User: A phenylalanine in a target loop meets the first helix of a 63-residue minibinder. The target is a polyketide cyclase from Hyphomonadaceae, possibly a single domain.

Target: MNKRAGHDLHIIREFGASRQTIWRCWSEPELFKKWFCPLPWTVTSCELALRAGGQMDIVMEGPNGERVENLGMYLYVDPGIAMVFTDGYRAGFLPQADPFMTGYLLLESLPNGSTRMTWGAKHPTEEKMNQHLEMGFDAGWNAAADQLGALSSAIY

Starting binder: MSEEYFNNVVEALLIVLEVLFDPRFDPEVERLKESLAENVPQVRDFPDEVVDEAVRRFREEQQ

In silico complex, binder last:
């Protein structure tokens, strides 16, 4: 299935909630903040302007006072279906130094009304991809997806 | 449009194209299902499995 492996890491998960409910969790700031970071990290603020060139800014804080600002931009938004976003740009197509990844999301409706989510990242270099793996990509993104599953079930 | 802005957007679109040419990133499946429902309203009354299979067969024939 991976015909082009360009420094790509991804997960595939299935949720009982509808595609529209999963999309809400990705697109509505107050929902997004509840699941996106694996605990004990939290999203304390975010700006999600879902359109090509729109702001995708996320502030995360850790349990020991750590603070991370992920400033980025949406590249492609197909409402309810797919999005592509990157830290290579700030809103308005303004390039940023040292990009780490371009993320993508695909939502597919399954016959029973549930959703398959493919959530991935393409990295500019093998070094960046390996760094992401060493940081715990698989455990971290699956933990966030577990939180998404719980949230989406609760609001569905 | 300034030359700087033009080049910035071009480079950003090249990044999008890299993602769009990944076989696992296929948003057209869901768009085809929506298009069917818009153009053939009776499709909304069919079981989801029928629509899914039709779209799957159509996509396979396009390969």
């Amino acid at each position: 299935m991976n015909k082009r492996a360009g420094h790509d890491l991804h997960i595939i998960r299935e949720f009982g909630a509808s595609r529209q409910t999963i999309w809400r969790c990705w697109s509505e700031p107050e929902l997004f903040k509840k699941w996106f970071c694996p605990l004990p990290w939290t999203v304390t603020s975010c700006e999600l302007a879902l359109r090509a060139g729109g702001q995708m800014d996320i502030v995360m804080e850790g349990p020991n006072g750590e603070r991370v600002e992920n400033l980025g931009m949406y590249l492609y938004v197909d409402p309810g279906i797919a999005m592509v976003f990157t830290d290579g740009y700030r809103a308005g197509f303004l390039p940023q130094a040292d990009p780490f990844m371009t993320g993508y999301l695909l939502l597919e409706s399954l016959p029973n009304g549930s959703t398959r989510m493919t959530w991935g990242a393409k990295h500019p270099t093998e070094e960046k991809m390996n760094q992401h793996l060493e940081m715990g990509f698989d455990a971290g993104w699956n933990a966030a997806a577990d939180q998404l599953g719980a949230l989406s079930s609760a609001i569905y | 449009m300034s030359e700087e802005y033009f080049n910035n957007v071009v480079e950003a679109l090249l990044i999008v194209l890299e993602v769009l040419f990944d076989p696992r990133f296929d948003p057209e499946v869901e768009r085809l299902k929506e298009s069917l429902a818009e153009n053939v309203p009776q499709v909304r009354d069919f079981p989801d499995e029928v629509v899914d299979e039709a779209v799957r067969r159509f996509r396979e024939e396009q390969q």

Reply: That is the target's Phe93. Every structure and outcome here is computed rather than measured, with effects judged from the predicted interface. Replacements are on the binder, and the residues they touch are the target's.

User: Asp26 grazes Leu106, and Phe46 has no lasting contact. Does Asp26Asn + Phe46Tyr send binding up, down or leave it flat?

Reply: Up, in the prediction, making this the running best. The pose shifts, and Tyr46 rests against Ala52 and Phe93 while hydrogen bonding to the Leu75 backbone. Asn26 makes no stable contact. The new hydroxyl plausibly helps, though neither replacement is isolated.

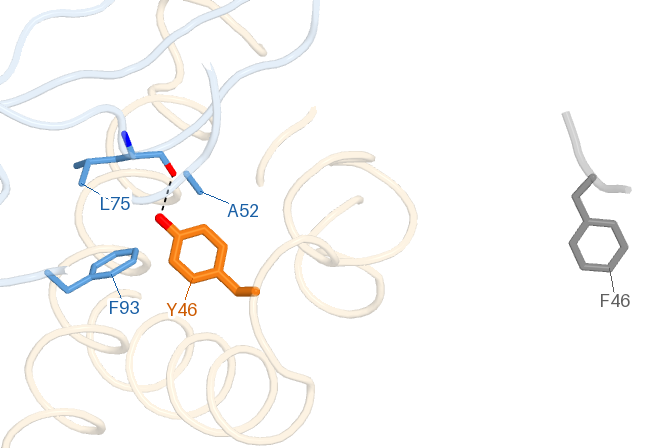
Phe46Tyr near Ala52, Leu75 and Phe93, with the old binder overlaid on the new pose, the old side chain gray, the new orange and target residues blue. Here and below, any dashes link polar atoms that lie close in one sampled model; the description keeps to bonds found in a majority of the models.

User: Leu20 lies against Tyr76. Could Leu20Asn weaken the interaction?

Reply: Yes, it is predicted to weaken it greatly, leaving no reliable pose. A polar amide is probably a poor substitute for leucine against that aromatic ring.

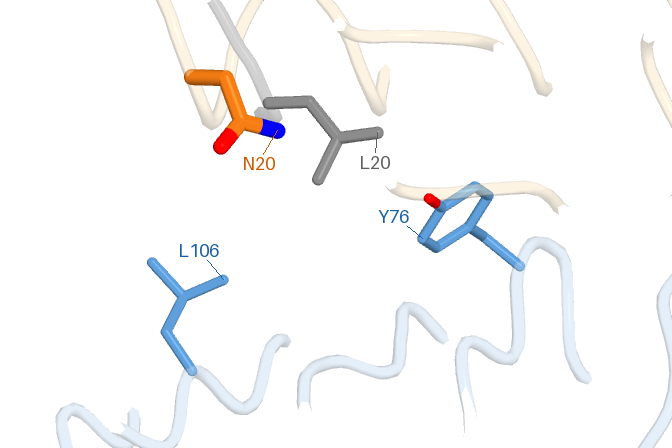
Leu20Asn overlaid on the earlier pose, near Tyr76 and Leu106.

User: Phe25 touches Tyr104 and Leu106, while Gln42 touches Tyr76, Val77 and Asp78. Is Phe25Tyr + Gln42Trp a predicted improvement?

Reply: No, a large step backward, with no dependable placement. Both side chains grow, so either might crowd the interface.

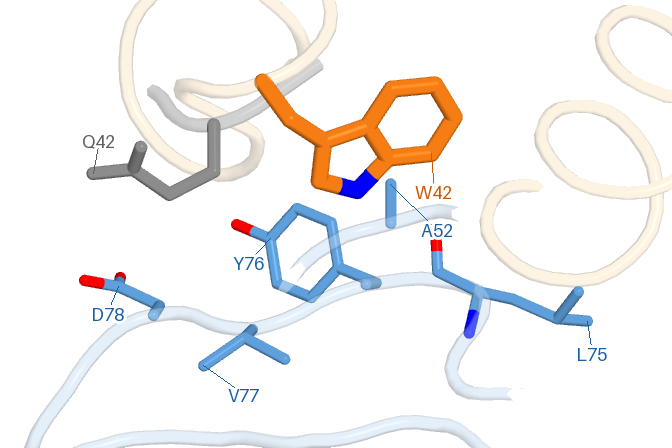
Gln42Trp overlaid on the earlier pose, near Tyr76, Val77 and Asp78.

User: Phe25Glu + Tyr46Phe alters that same phenylalanine and the tyrosine bonded to Leu75. Would it bind weaker or stronger?

Reply: Much weaker, by prediction, and in a different pose. Glu25 holds no contact, and Phe46 sits against Tyr89 and Phe93. Putting charge on a nonpolar patch and removing the hydroxyl could both cost.

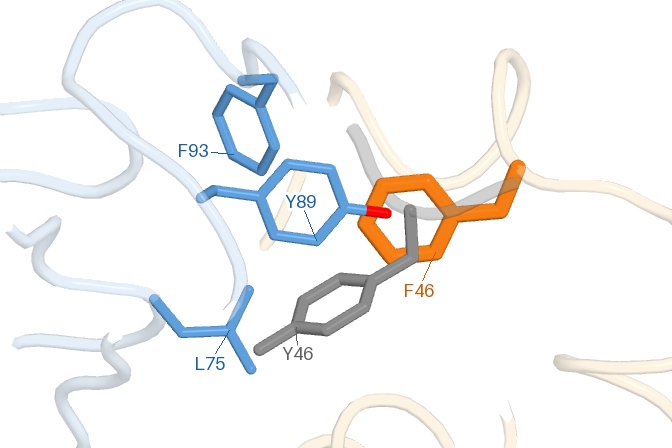
Tyr46Phe near Leu75, Tyr89 and Phe93, with the old binder overlaid on the new pose.

User: Ile15 contacts Arg4, Leu75 and Thr102. True or false: Ile15Gln changes binding very little.

Reply: False; predicted binding improves, and this becomes the running best. Gln15 keeps Arg4 and Leu75 and hydrogen bonds to Thr102, suggesting that this partly polar spot suits a polar tip.

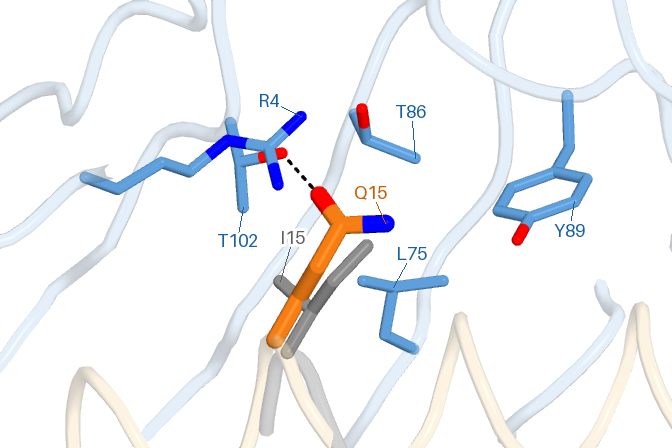
Ile15Gln beside Arg4, Leu75 and Thr102.

User: Asn8 hydrogen bonds to Tyr89 and Phe93 and touches Pro95. Phe25 now meets His10, Tyr104, Leu106 and Thr118, and Tyr46 retains its partners. Up, down or flat for Asn8Gln + Phe25Glu + Tyr46Phe?

Reply: Far down, in the model. In a different pose, Gln8 bonds to Thr86, Asp87, Met101 and Thr102, Glu25 is disengaged, and Phe46 meets Tyr89 and Phe93. The latter two replacements already fared badly together, so Gln8 need not be responsible.

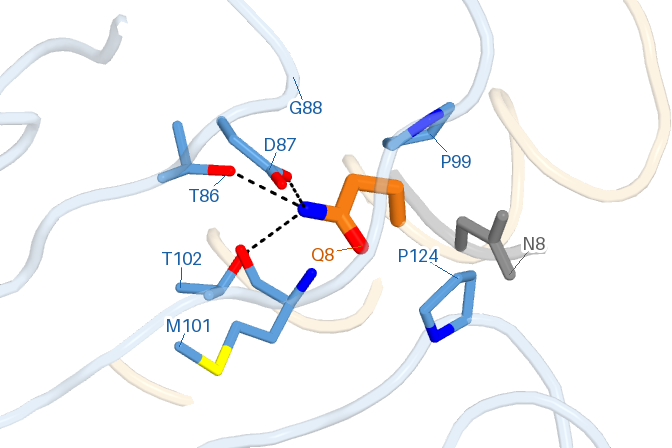
Asn8Gln near Thr86, Asp87, Met101 and Thr102, with the old binder overlaid on the new pose.

User: Glu11 only brushes Tyr89. Could Glu11Asp weaken the interaction?

Reply: Unlikely; predicted binding stays similar, and the running best stands. Asp11 also just brushes Tyr89, so shortening this acid seems to matter little.

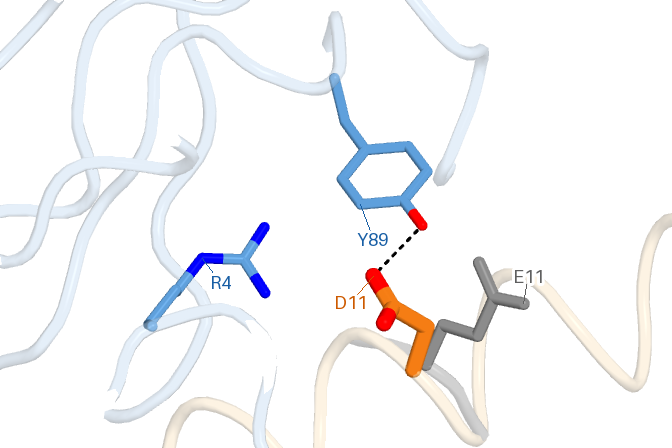
Glu11Asp near Arg4 and Tyr89.

User: Besides that marginal Glu11, Glu18 skims Asn2, Arg4 and Lys122, and Val19 nestles against Val84, Tyr104 and Lys122. Is Glu11Gln + Glu18Phe + Val19Phe a predicted improvement?

Reply: No, a major setback, without a trustworthy pose. A ring may overfill the valine's space, though losing two acids near basic target residues could also matter.

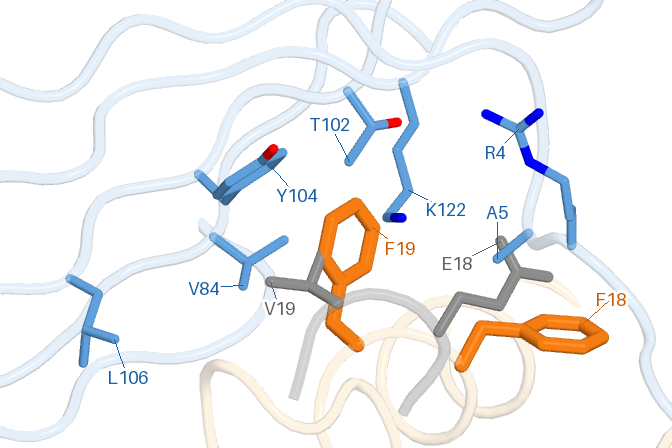
Val19Phe and Glu18Phe near Arg4, Val84, Tyr104 and Lys122.

User: Leu20 leans on Tyr76, Pro41 grazes it, and Gln62 has no regular partner. Would Leu20Tyr + Pro41Lys + Gln62Arg bind weaker or stronger?

Reply: Much weaker is the prediction, with no settled pose. Tyrosine may fit poorly in leucine's place, but the three effects cannot be separated.

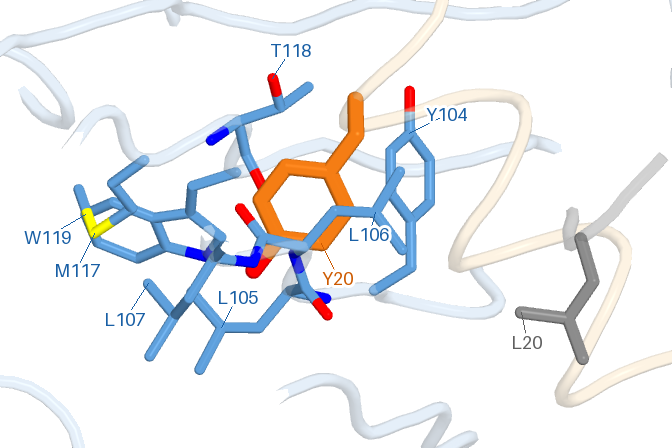
Leu20Tyr overlaid on the earlier pose, near Tyr104, Leu106 and Thr118.

User: Val9 touches Phe93, Leu20 touches Tyr76, and Gln62 is free. True or false: Val9Trp + Leu20Asn + Gln62Phe changes binding very little.

Reply: False; computed binding deteriorates sharply. Trp9 keeps Phe93, but the binder's Tyr5 loses it. Asn20 leaves Tyr76, and Phe62 merely grazes Asn2. Leu20Asn was damaging alone and may suffice to explain this.

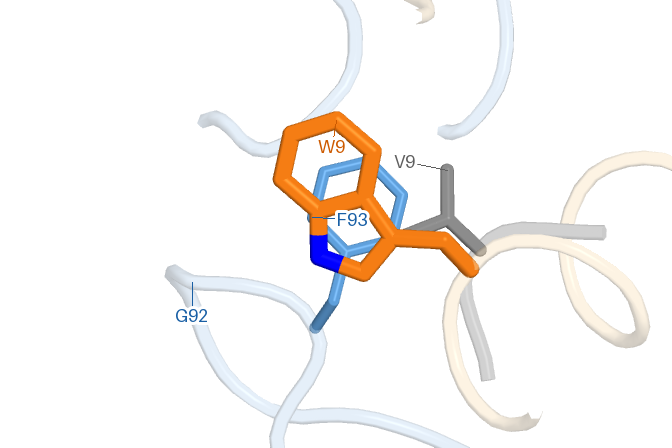
Val9Trp beside Gly92 and Phe93.

User: Phe25 covers His10, Tyr104, Leu106 and Thr118. Up, down or flat for Phe25Ile?

Reply: Up, as modelled, giving a new running best. Ile25 keeps all but Thr118, while the binder's Arg24 loses its salt bridge to Asp8. The contacts do not readily explain the gain; a smaller hydrophobic group may simply fit better.

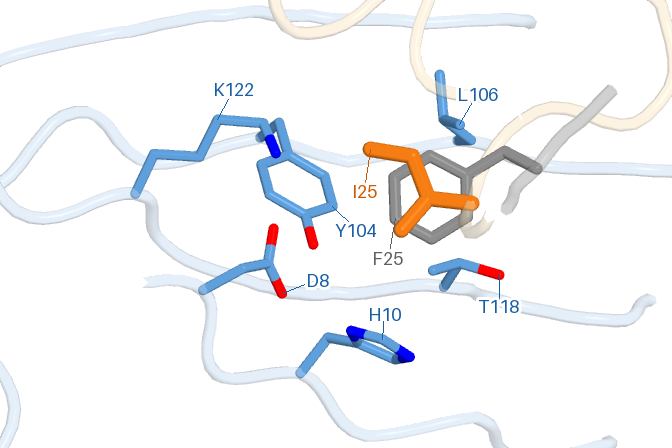
Phe25Ile near His10, Tyr104, Leu106 and Thr118.

User: Val9 touches Phe93, Glu18 touches Asn2 and pairs with Arg4, and Tyr46 holds Ala52, Leu75 and Phe93. Could Val9Ala + Glu18Asp + Tyr46His weaken the interaction?

Reply: Yes, severely, according to the prediction. Asp18 preserves the salt bridge, but Ala9 loses Phe93 and His46 retains only Phe93. The binder's Tyr5 leaves that ring too, so thinner packing around it is a likely cause.

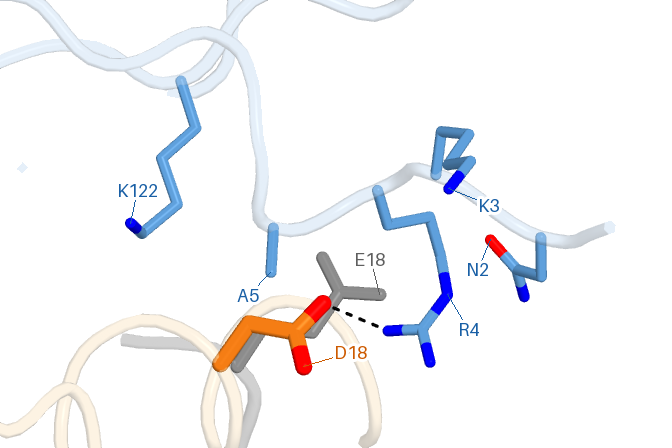
Glu18Asp near Asn2, Arg4 and Lys122.

User: With Glu18 paired to Arg4 and Tyr46 bonded to Leu75, is Glu18Ser + Tyr46Phe a predicted improvement?

Reply: No, a step backward. Ser18 touches Arg4 without a salt bridge, though the binder's Glu11 gains one. Phe46 keeps Ala52 and Phe93 but cannot bond to Leu75. Either lost polar contact could contribute.

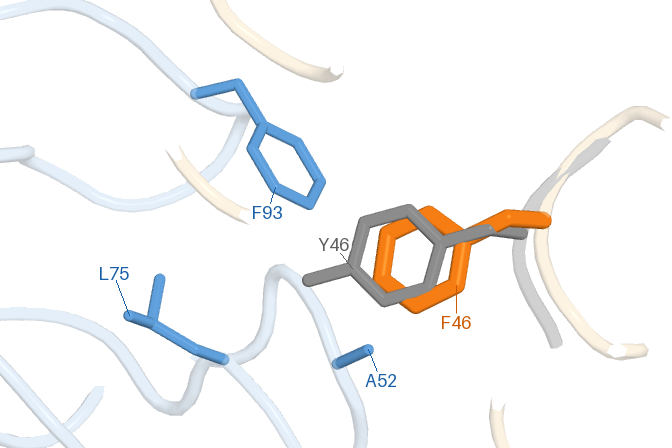
Tyr46Phe beside Ala52, Leu75 and Phe93.

User: Phe21, Val29 and Gln62 all lack persistent target contacts. Would Phe21Met + Val29Ala + Gln62His bind weaker or stronger?

Reply: Stronger, the model suggests, and all three carry forward. His62 touches and hydrogen bonds to Asn2, while Met21 and Ala29 stay off the target. That bond may help, but so might changes within the binder.

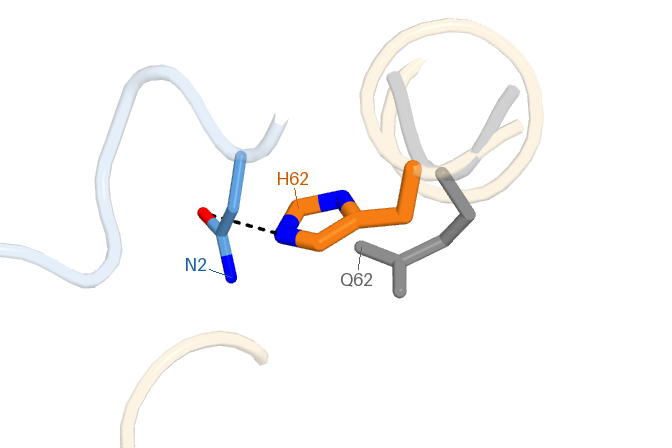
Gln62His beside Asn2.

User: Asn8 bonds to Tyr89 and Phe93, Glu18 touches Arg4, and Ile25 meets His10 and Tyr104. True or false: Asn8Asp + Glu18Arg + Ile25Ser changes binding very little.

Reply: False; predicted binding falls steeply, and no convincing pose emerges. Aspartate lacks asparagine's side-chain hydrogen bond donor, arginine could repel Arg4, and serine offers little nonpolar surface. Any might be responsible.

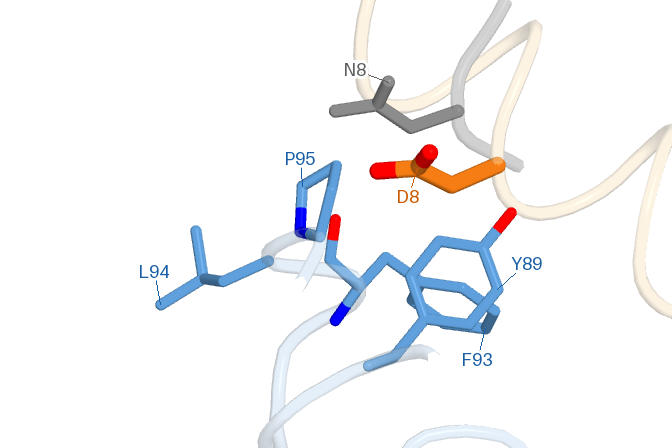
Asn8Asp overlaid on the earlier pose, near Tyr89, Phe93 and Pro95.

User: Tyr5 touches Phe93, Ile25 touches His10 and Tyr104, and Asn26 now touches Leu106. Up, down or flat for Tyr5Phe + Ile25Val + Asn26Met?

Reply: Down, in the prediction. Phe5 and Met26 keep the same partners, while Val25 loses His10. These small contact changes leave the cause unclear.

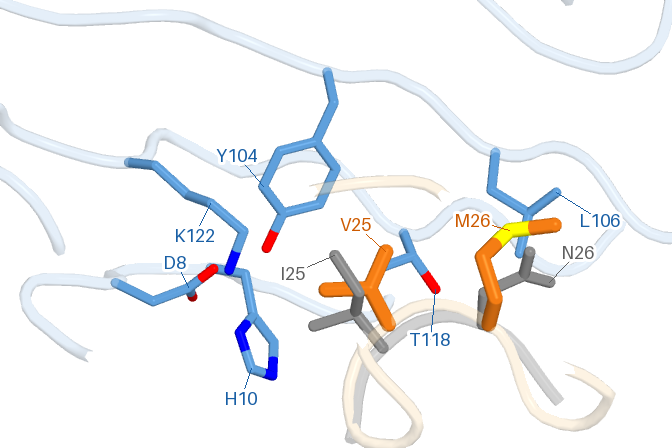
Ile25Val and Asn26Met near His10, Tyr104 and Leu106.

User: Gln15 touches Leu75 and bonds to Thr102, Ile25 meets His10 and Tyr104, and Glu61 pairs with Arg4. Could Gln15His + Ile25Val + Glu61Ile weaken the interaction?

Reply: Unlikely; computed binding stays similar, so the running best remains. His15 only skims Leu75, Tyr89 and Thr102, and Ile61 disengages, but Val25 reaches His10, Tyr104 and Leu106. Valine seems tolerable here, and neither lost polar contact looks indispensable.

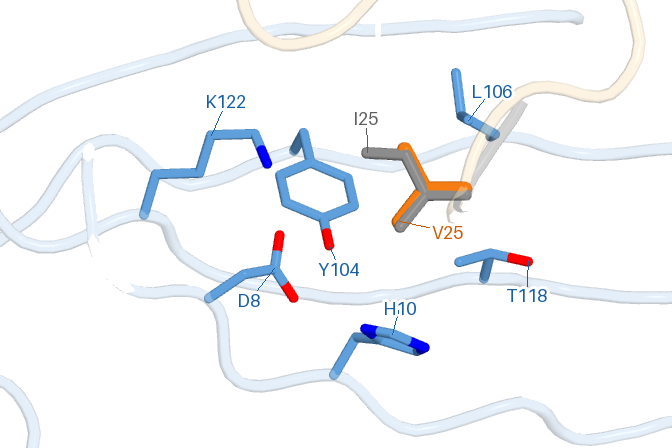
Ile25Val near His10, Tyr104 and Leu106.

User: Ala12 fits against Tyr89 and Phe93, its backbone bonding to Tyr89. Leu20 touches Tyr76, and Arg24 bonds to the Ala5 backbone. Is Ala12Arg + Leu20Gly + Arg24Gln a predicted improvement?

Reply: No, a large step backward, with no credible pose. Arginine may not fit in alanine's space, while glycine removes the leucine's packing and can destabilize a helix.

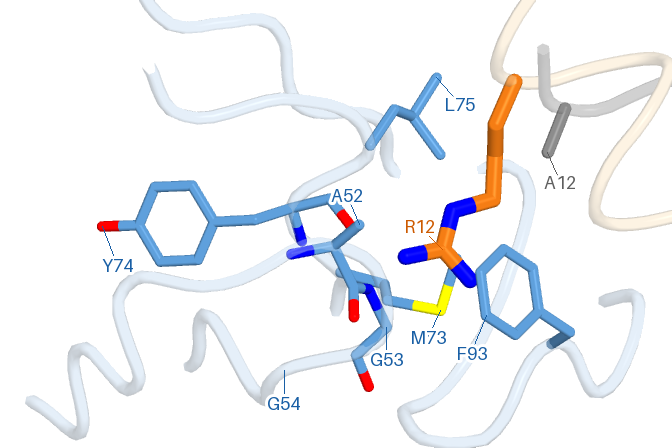
Ala12Arg overlaid on the earlier pose, near Ala52, Leu75 and Phe93.

User: Which design is best overall?

Reply: The one carrying Ile15Gln + Phe21Met + Phe25Ile + Asp26Asn + Val29Ala + Phe46Tyr + Gln62His. It has a confident modelled interface and is predicted to bind far better than the start.

Final binder: MSEEYFNNVVEALLQVLEVLMDPRINPEAERLKESLAENVPQVRDYPDEVVDEAVRRFREEHQ

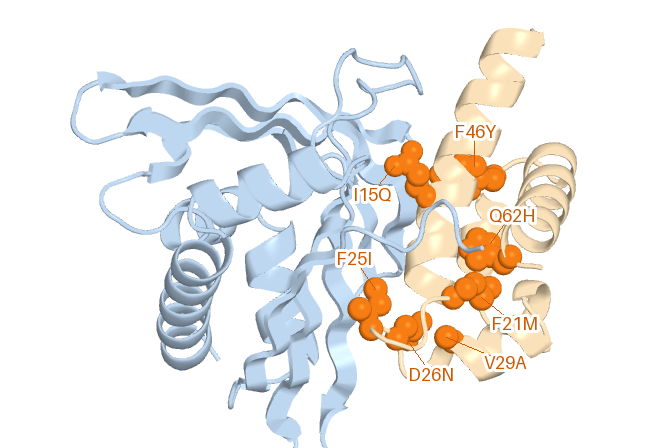
The final complex, with the target pale blue, the binder pale orange and side chains differing from the start as orange spheres.

User: What does this target want from a binder?

Reply: The predictions favor surrounding the target's Phe93 with the binder's Tyr5, Asn8, Val9, a small Ala12 and Tyr46, whose hydroxyl can reach the Leu75 backbone. Along the target's strands, they favor moderately sized hydrophobic side chains: binder Val16 and Leu20 against Tyr76, Val19 against Val84 and Tyr104, and Ile25 against His10 and Tyr104. Polar groups suit binder position 15, near Thr102, and possibly 62, near Asn2, while binder acids complement the target's Arg4 and Lys122.

The clearest thing to avoid is trading the binder's Leu20 for a polar residue such as asparagine. Bulk at binder positions 12, 19 or 42, polar residues at 25 and removal of the Tyr46 hydroxyl also look unfavorable, although those warnings rest on combined replacements.